Side-chain swaps in a minibinder for a helix-turn-helix protein

The starting design is a helical minibinder of 94 residues, modelled with its fifth helix lying across a helix-turn-helix domain-containing protein from Actinomycetes.

Target sequence: MRQSTLDMDDLRGRRSLVITRKEAAEALGVDPRTITTSINEGTIPHVKLGRRIVIPREKFLALFADAVTDTGES

Starting design: PSPDEQFIAAARRAAARRGMSVSERGLRRLLSEGPPPAGLSRRVIERAADRFVELLARLRPSSRRFGRLMRQPKRRRLFFLLLVSIVRQVAAEQ

From that helix, Leu78, Phe79, Leu81 and Leu82 cover a largely nonpolar target surface that includes Leu28, Val30, Ile44, Leu63 and Phe64. The binder's third helix adds Leu55 and Leu59, and its Arg68 and Arg77 form salt bridges with target Asp66 and Glu41. Every structure and effect on binding here comes from a computer model's assessment, not from measurement. Swaps are always in the binder, and each mutant is built on and compared with the current lead, initially the starting design.

The first mutant combines Lys74Asn, Leu78Tyr and Ser85Val. Lys74 grazes target Gly42 and Thr43, Leu78 sits against Thr43, Ile44, Leu63 and Phe64, and Ser85 rests on Val30 and hydrogen-bonds to Thr34. Predicted affinity falls sharply, and the model finds no reliable placement. Tyrosine may crowd a nonpolar site, and valine cannot make the serine's side-chain hydrogen bond.

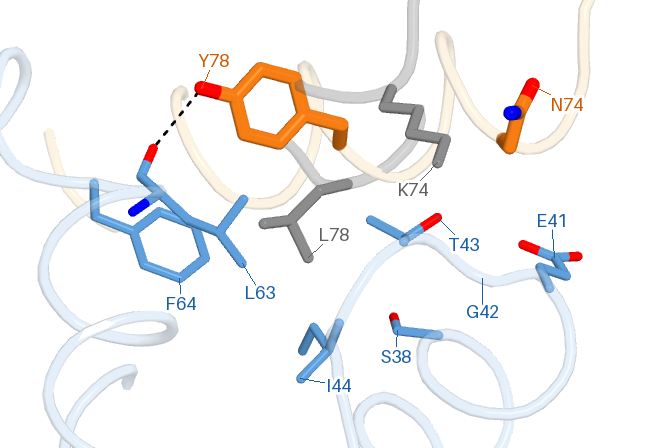
Leu78Tyr and Lys74Asn near target Thr43, Ile44, Leu63 and Phe64, with old side chains gray, new ones orange and target residues blue. These views use one predicted model apiece and draw its polar contacts as dashes; a bond that most other predictions lack is treated as absent in the text.

Next come Arg58Leu, at a residue that skims target Asp7, Met8 and Arg12, and Ser85Ile, again at the partner of target Thr34. The mutant ranks far lower in the prediction, with no trustworthy pose. Losing the hydroxyl at 85 is a plausible cause, though Arg58Leu could contribute.

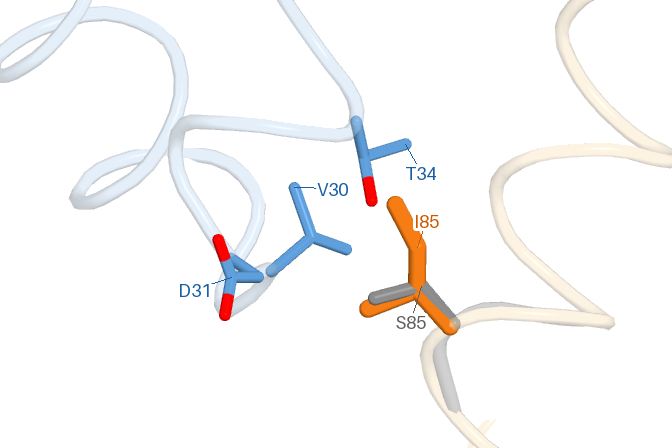
Ser85Ile, laid onto the earlier pose, beside target Val30, Asp31 and Thr34.

Leu59Glu and Arg75Trp replace a leucine nestled against target Met8 and Phe64 and an arginine that leans on target Leu63 and hydrogen-bonds to its backbone. Predicted binding is greatly reduced, and the docking is uncertain. Burying a charge between greasy side chains is usually costly, and tryptophan is a poor mimic of a flexible arginine.

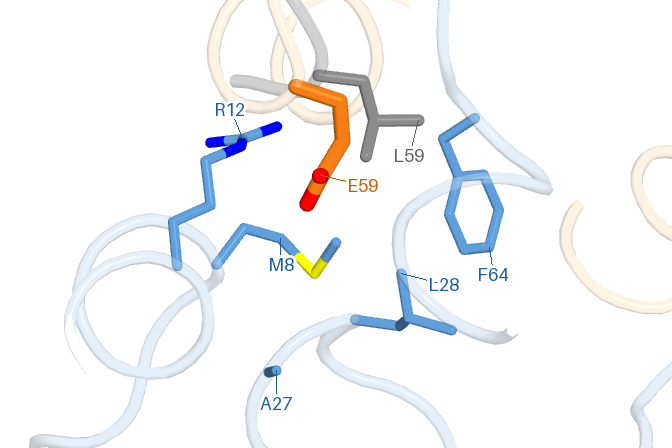
Leu59Glu, laid onto the earlier pose, near target Met8, Leu28 and Phe64.

Leu59Arg puts the opposite charge against target Met8 and Phe64, alongside Arg65Ile, where the arginine only brushes target Asp66. This pair comes out far behind in the prediction, without a settled pose. The site around 59 may dislike charge of either sign.

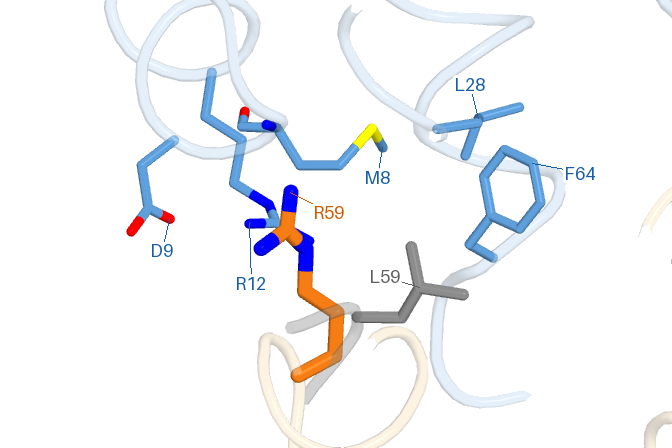
Leu59Arg, laid onto the earlier pose, near target Met8, Arg12 and Phe64.

Leu69Ile alters a residue lightly touching target Leu63, Phe64 and Ala65, while Arg75Tyr revisits the hydrogen bond to target Leu63. Predicted affinity is much lower, and no convincing complex forms. An aromatic ring may not reach the backbone as arginine does, but the two swaps cannot be separated.

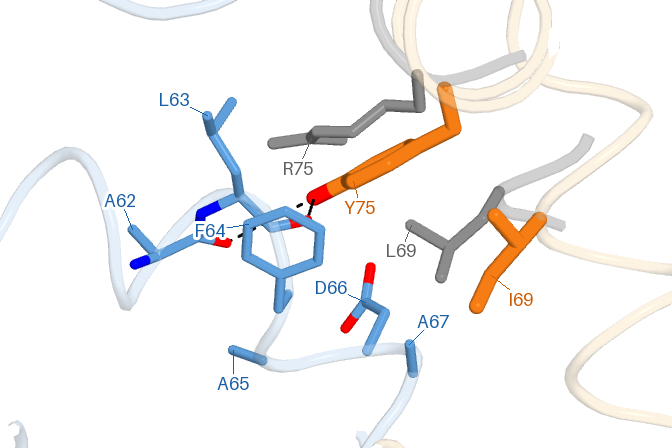
Arg75Tyr and Leu69Ile near target Leu63, Phe64 and Ala65.

Another mutant carries Leu59Ile, Arg60Phe and Phe79Glu. Leu59 and Phe79 both press on target Phe64, and Arg60 lies near the like charge of target Arg12. Predicted affinity drops steeply, leaving the pose unresolved. Any relief from repulsion is probably outweighed by disturbing the nonpolar cover of Phe64.

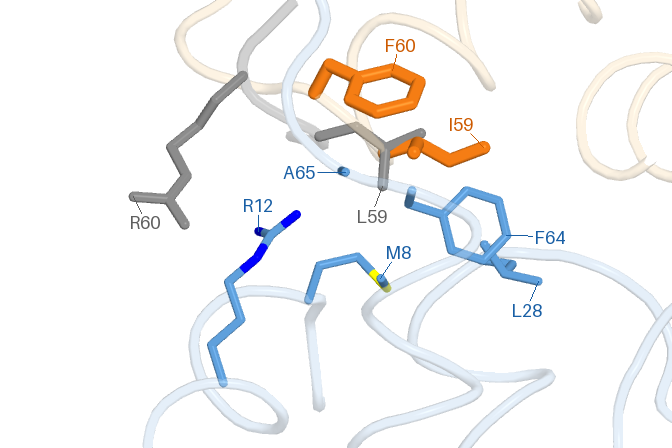
Leu59Ile and Arg60Phe near target Met8, Arg12 and Phe64.

Pro61Leu changes a loop residue with no steady target contact, and Lys74Met changes the lysine grazing target Gly42 and Thr43. Predicted binding is improved, and this becomes the current lead. Leu61 just reaches target Phe64, Met74 keeps the same light contacts, and binder Arg60 gains a salt bridge with target Asp9. Removing the proline may let the loop reposition Arg60, although neither swap is tested alone.

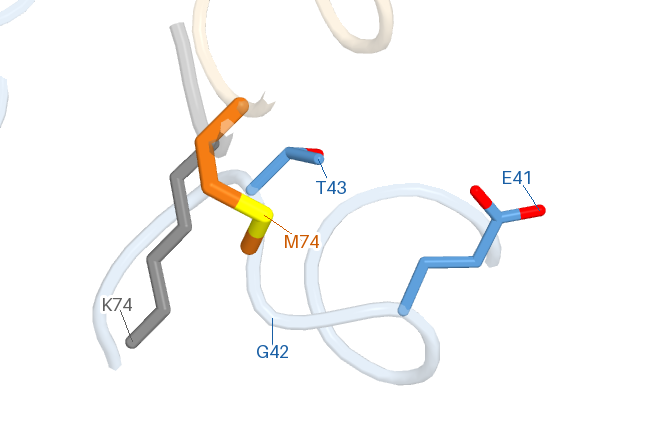
Lys74Met beside target Glu41, Gly42 and Thr43.

On this new background, Arg77Lys alters the residue that pairs with target Glu41 and rests on Thr43, and Leu78Ala trims the leucine against target Ile44, Leu63 and Phe64. The mutant ranks far lower in the prediction and cannot be placed reliably. Lysine keeps the charge, so the hollow left by alanine is the likelier culprit.

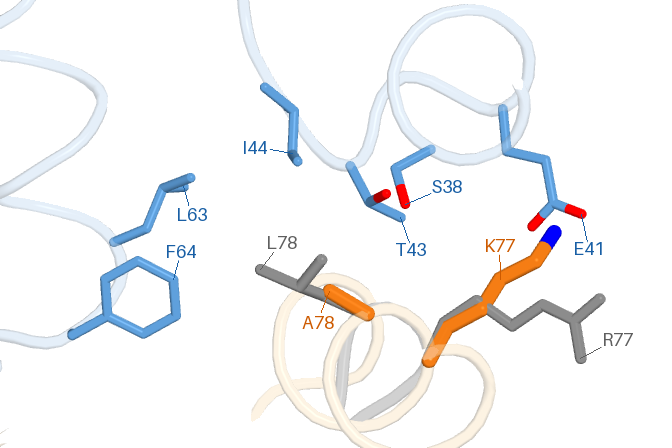
Leu78Ala and Arg77Lys, laid onto the earlier pose, near target Glu41, Ile44 and Phe64.

Leu55His replaces a contact with target Leu28, and Leu78Ile reshapes the side chain facing target Ile44, Leu63 and Phe64. Predicted affinity falls a long way, with no dependable pose. Histidine's polarity or isoleucine's branching near the backbone could each spoil the packing.

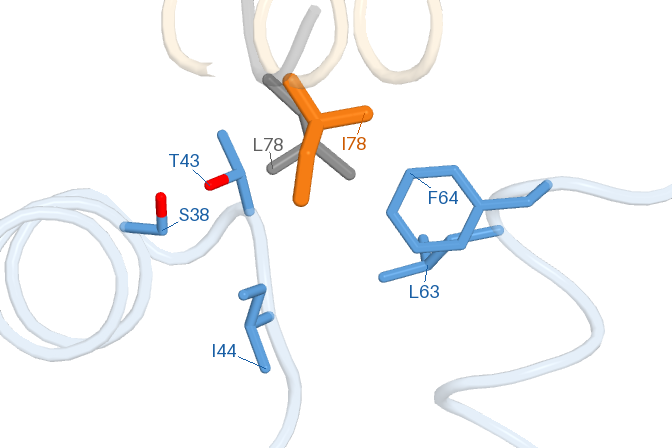
Leu78Ile near target Ile44, Leu63 and Phe64.

Leu59Ala, Met74Glu and Leu81Pro arrive together. The old residues touch target Met8 and Phe64, Gly42 and Thr43, and Thr37 and Ser38, respectively. Predicted binding is much reduced, and the binder shifts. Ala59 loses Met8, Glu74 approaches the like charge of target Glu73, and Pro81 meets target Glu41. Binder Arg58 and Ile86 find new contacts, but Arg77 loses its salt bridge and Leu82 leaves target Leu28. Proline probably distorts the main binding helix.

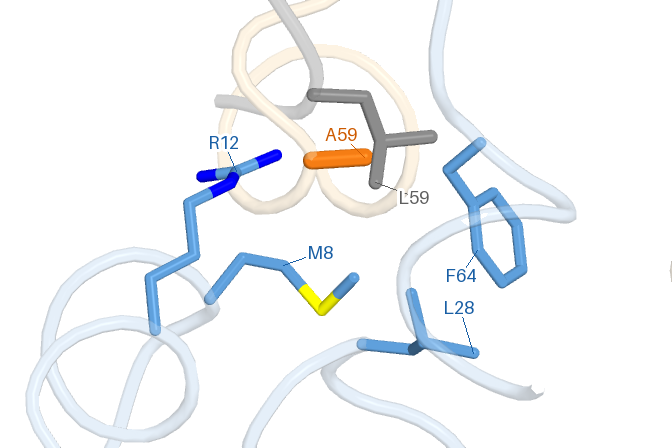
Leu59Ala near target Met8, Leu28 and Phe64.

Leu78Phe enlarges the residue against target Thr43, Ile44, Leu63 and Phe64, while Gln89Phe replaces a glutamine now only skimming target Gly29, Val30 and Asp31. The pair finishes well behind in the prediction. Phe78 keeps the leucine's partners and adds Ser38, binder Arg75 hydrogen-bonds to the target's Ala62 backbone, and Phe89 makes no lasting contact. These contacts do not readily explain so large a loss.

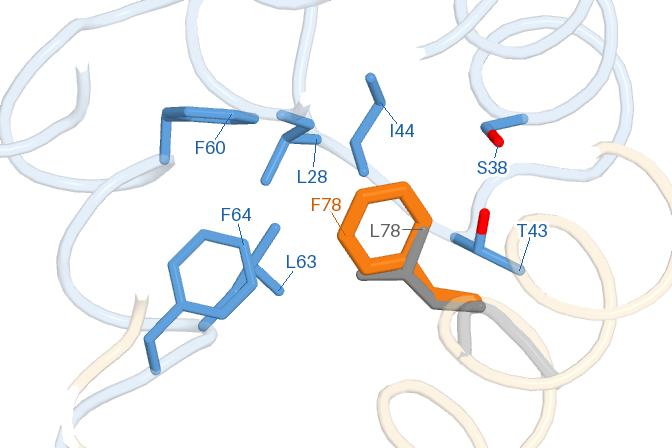
Leu78Phe among target Ser38, Ile44, Leu63 and Phe64.

Ser85Asp is tried with Ala92Arg. In the current lead, Ser85 rests on target Val30 and hydrogen-bonds to Thr34 and the Asp31 backbone, while Ala92 has no steady contact. Predicted binding is essentially unchanged, so the lead stays. Asp85 preserves those interactions, Arg92 finds no partner, and binder Gln89 regains a hydrogen bond to the target's Gly29 backbone. A small hydrogen-bond acceptor seems to suit 85.

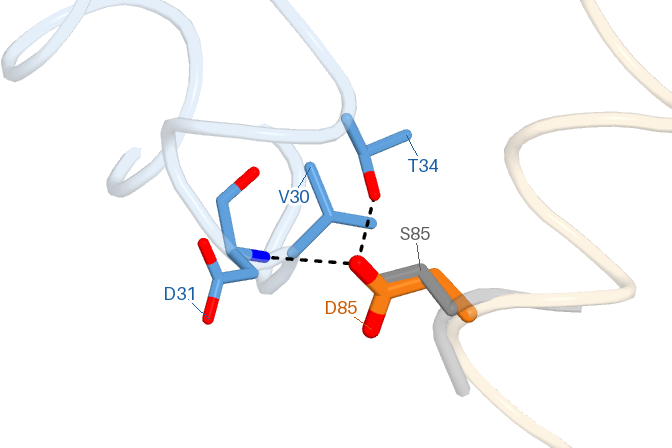
Ser85Asp beside target Val30, Asp31 and Thr34.

Arg75Glu reverses a charge lying against target Leu63, and Leu81Ile changes the contact with target Thr37 and Ser38. Predicted affinity is far lower, and the placement is unreliable. Glutamate may be repelled by backbone carbonyls around Leu63, though isoleucine could also fit poorly.

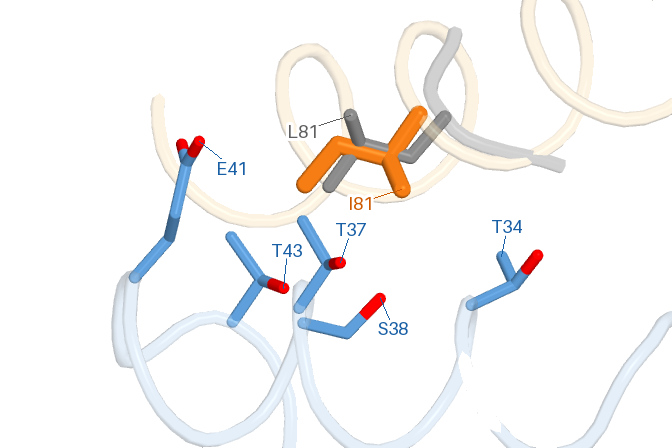
Leu81Ile near target Thr37, Ser38 and Glu41.

Ser63Ala, at a position without steady target contact, joins Leu81Arg, facing target Thr37 and Ser38, and Ser85Asp, facing target Asp31 and Thr34. The prediction ranks this mutant about level with the current lead, which is retained. Ala63 stays off the target, and Asp85 and Gln89 bond as in the earlier aspartate mutant. Arg81 keeps Thr37 and forms a salt bridge with target Glu41, perhaps offsetting its lost packing on Ser38.

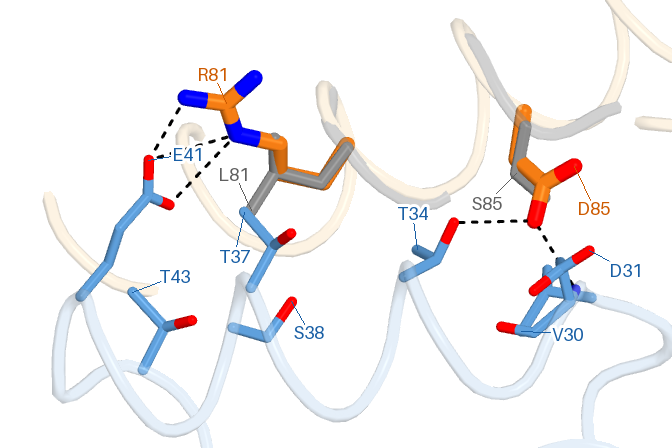
Ser85Asp and Leu81Arg near target Asp31, Thr34, Thr37 and Glu41.

Leu59Phe and Leu78Phe put rings in place of two leucines that share target Phe64. Predicted affinity falls heavily. Phe59 adds target Leu28 and Phe78 adds Ser38, with the old partners kept. The extra bulk may strain the fit despite touching more surface.

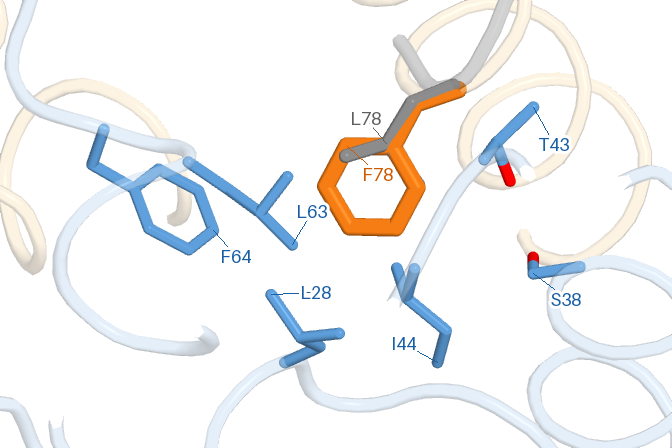
Leu78Phe near target Ser38, Ile44, Leu63 and Phe64.

Leu81Arg, Ser85Asp and Ala92Arg are now combined, replacing the leucine on target Thr37 and Ser38, the serine bonded to target Asp31 and Thr34, and the noncontacting alanine. Predicted affinity rises, and all three carry forward as the current lead. Arg81 takes over the salt bridge to target Glu41 from binder Arg77, which now simply packs there. Asp85 keeps the serine's hydrogen bonds, Gln89 bonds to the target's Gly29 backbone, and Leu78 loses target Thr43. Since the other two swaps were neutral together, Arg81 appears to help in this setting. Arg92 still has no steady contact, so the interface does not explain why this beats the Ser63Ala combination.

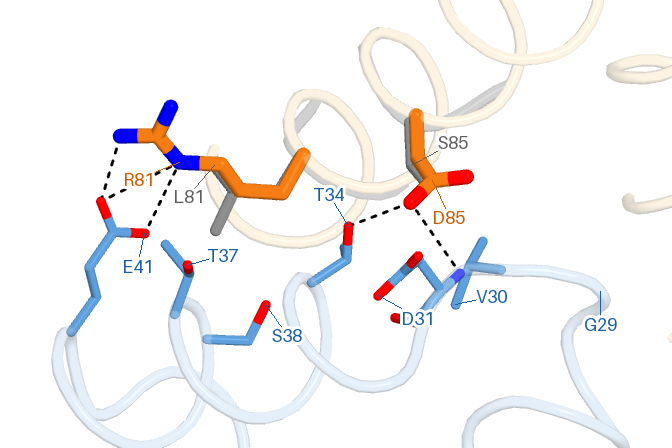
Ser85Asp and Leu81Arg near target Asp31, Thr34, Thr37 and Glu41.

Arg12Lys and Ala38Arg change binder residues in the first helix and a loop, neither in steady contact with the target. The mutant ranks lower in the prediction and is set aside. The new side chains also miss the target, so any effect is presumably indirect.

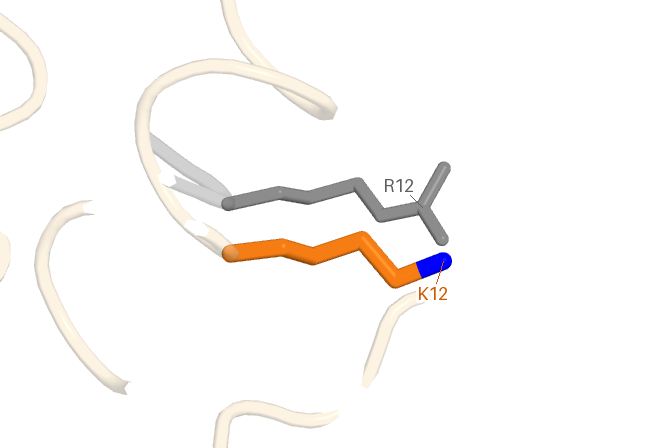
Arg12Lys, with no target residue close enough to draw.

The best design overall carries Pro61Leu, Lys74Met, Leu81Arg, Ser85Asp and Ala92Arg. Its predicted affinity is far higher than the starting design's, and its interface is modelled with confidence.

Final design: PSPDEQFIAAARRAAARRGMSVSERGLRRLLSEGPPPAGLSRRVIERAADRFVELLARLRLSSRRFGRLMRQPMRRRLFFRLLVDIVRQVAREQ

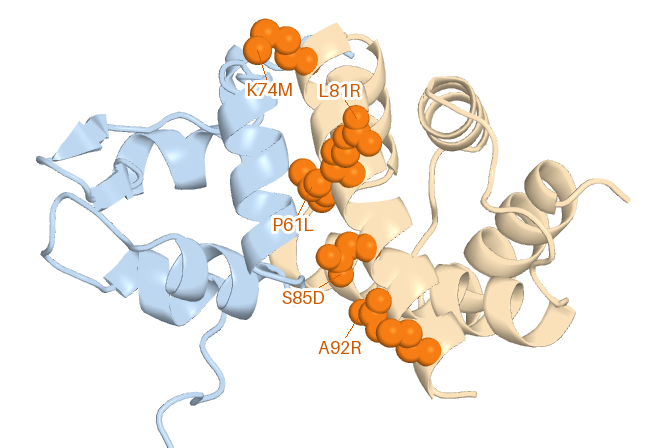
The whole final complex, with the target pale blue, the binder pale orange and side chains that differ from the start as orange spheres.

For this target, the predictions favor a nonpolar core of binder Leu55, Leu59, Leu78, Phe79 and Leu82 over target Met8, Leu28, Val30, Ile44, Leu63 and Phe64. Leucine looks safest at 59 and 78, where every replacement, even isoleucine, belongs to a mutant with much lower predicted affinity, though always alongside other swaps.

Around that core, they favor serine or aspartate at 85 to hydrogen-bond with target Thr34 and the Asp31 backbone, and glutamine at 89 for the target's Gly29 backbone. Arginines at 60, 68, 75 and 81 meet target Asp9, Asp66, the Leu63 backbone and Glu41, respectively, with Leu61 and Met74 favored as a pair. The predictions argue against charges, cavities or added bulk in the core, aromatic or acidic residues at 75, nonpolar branching at 85 and proline within the binding helix.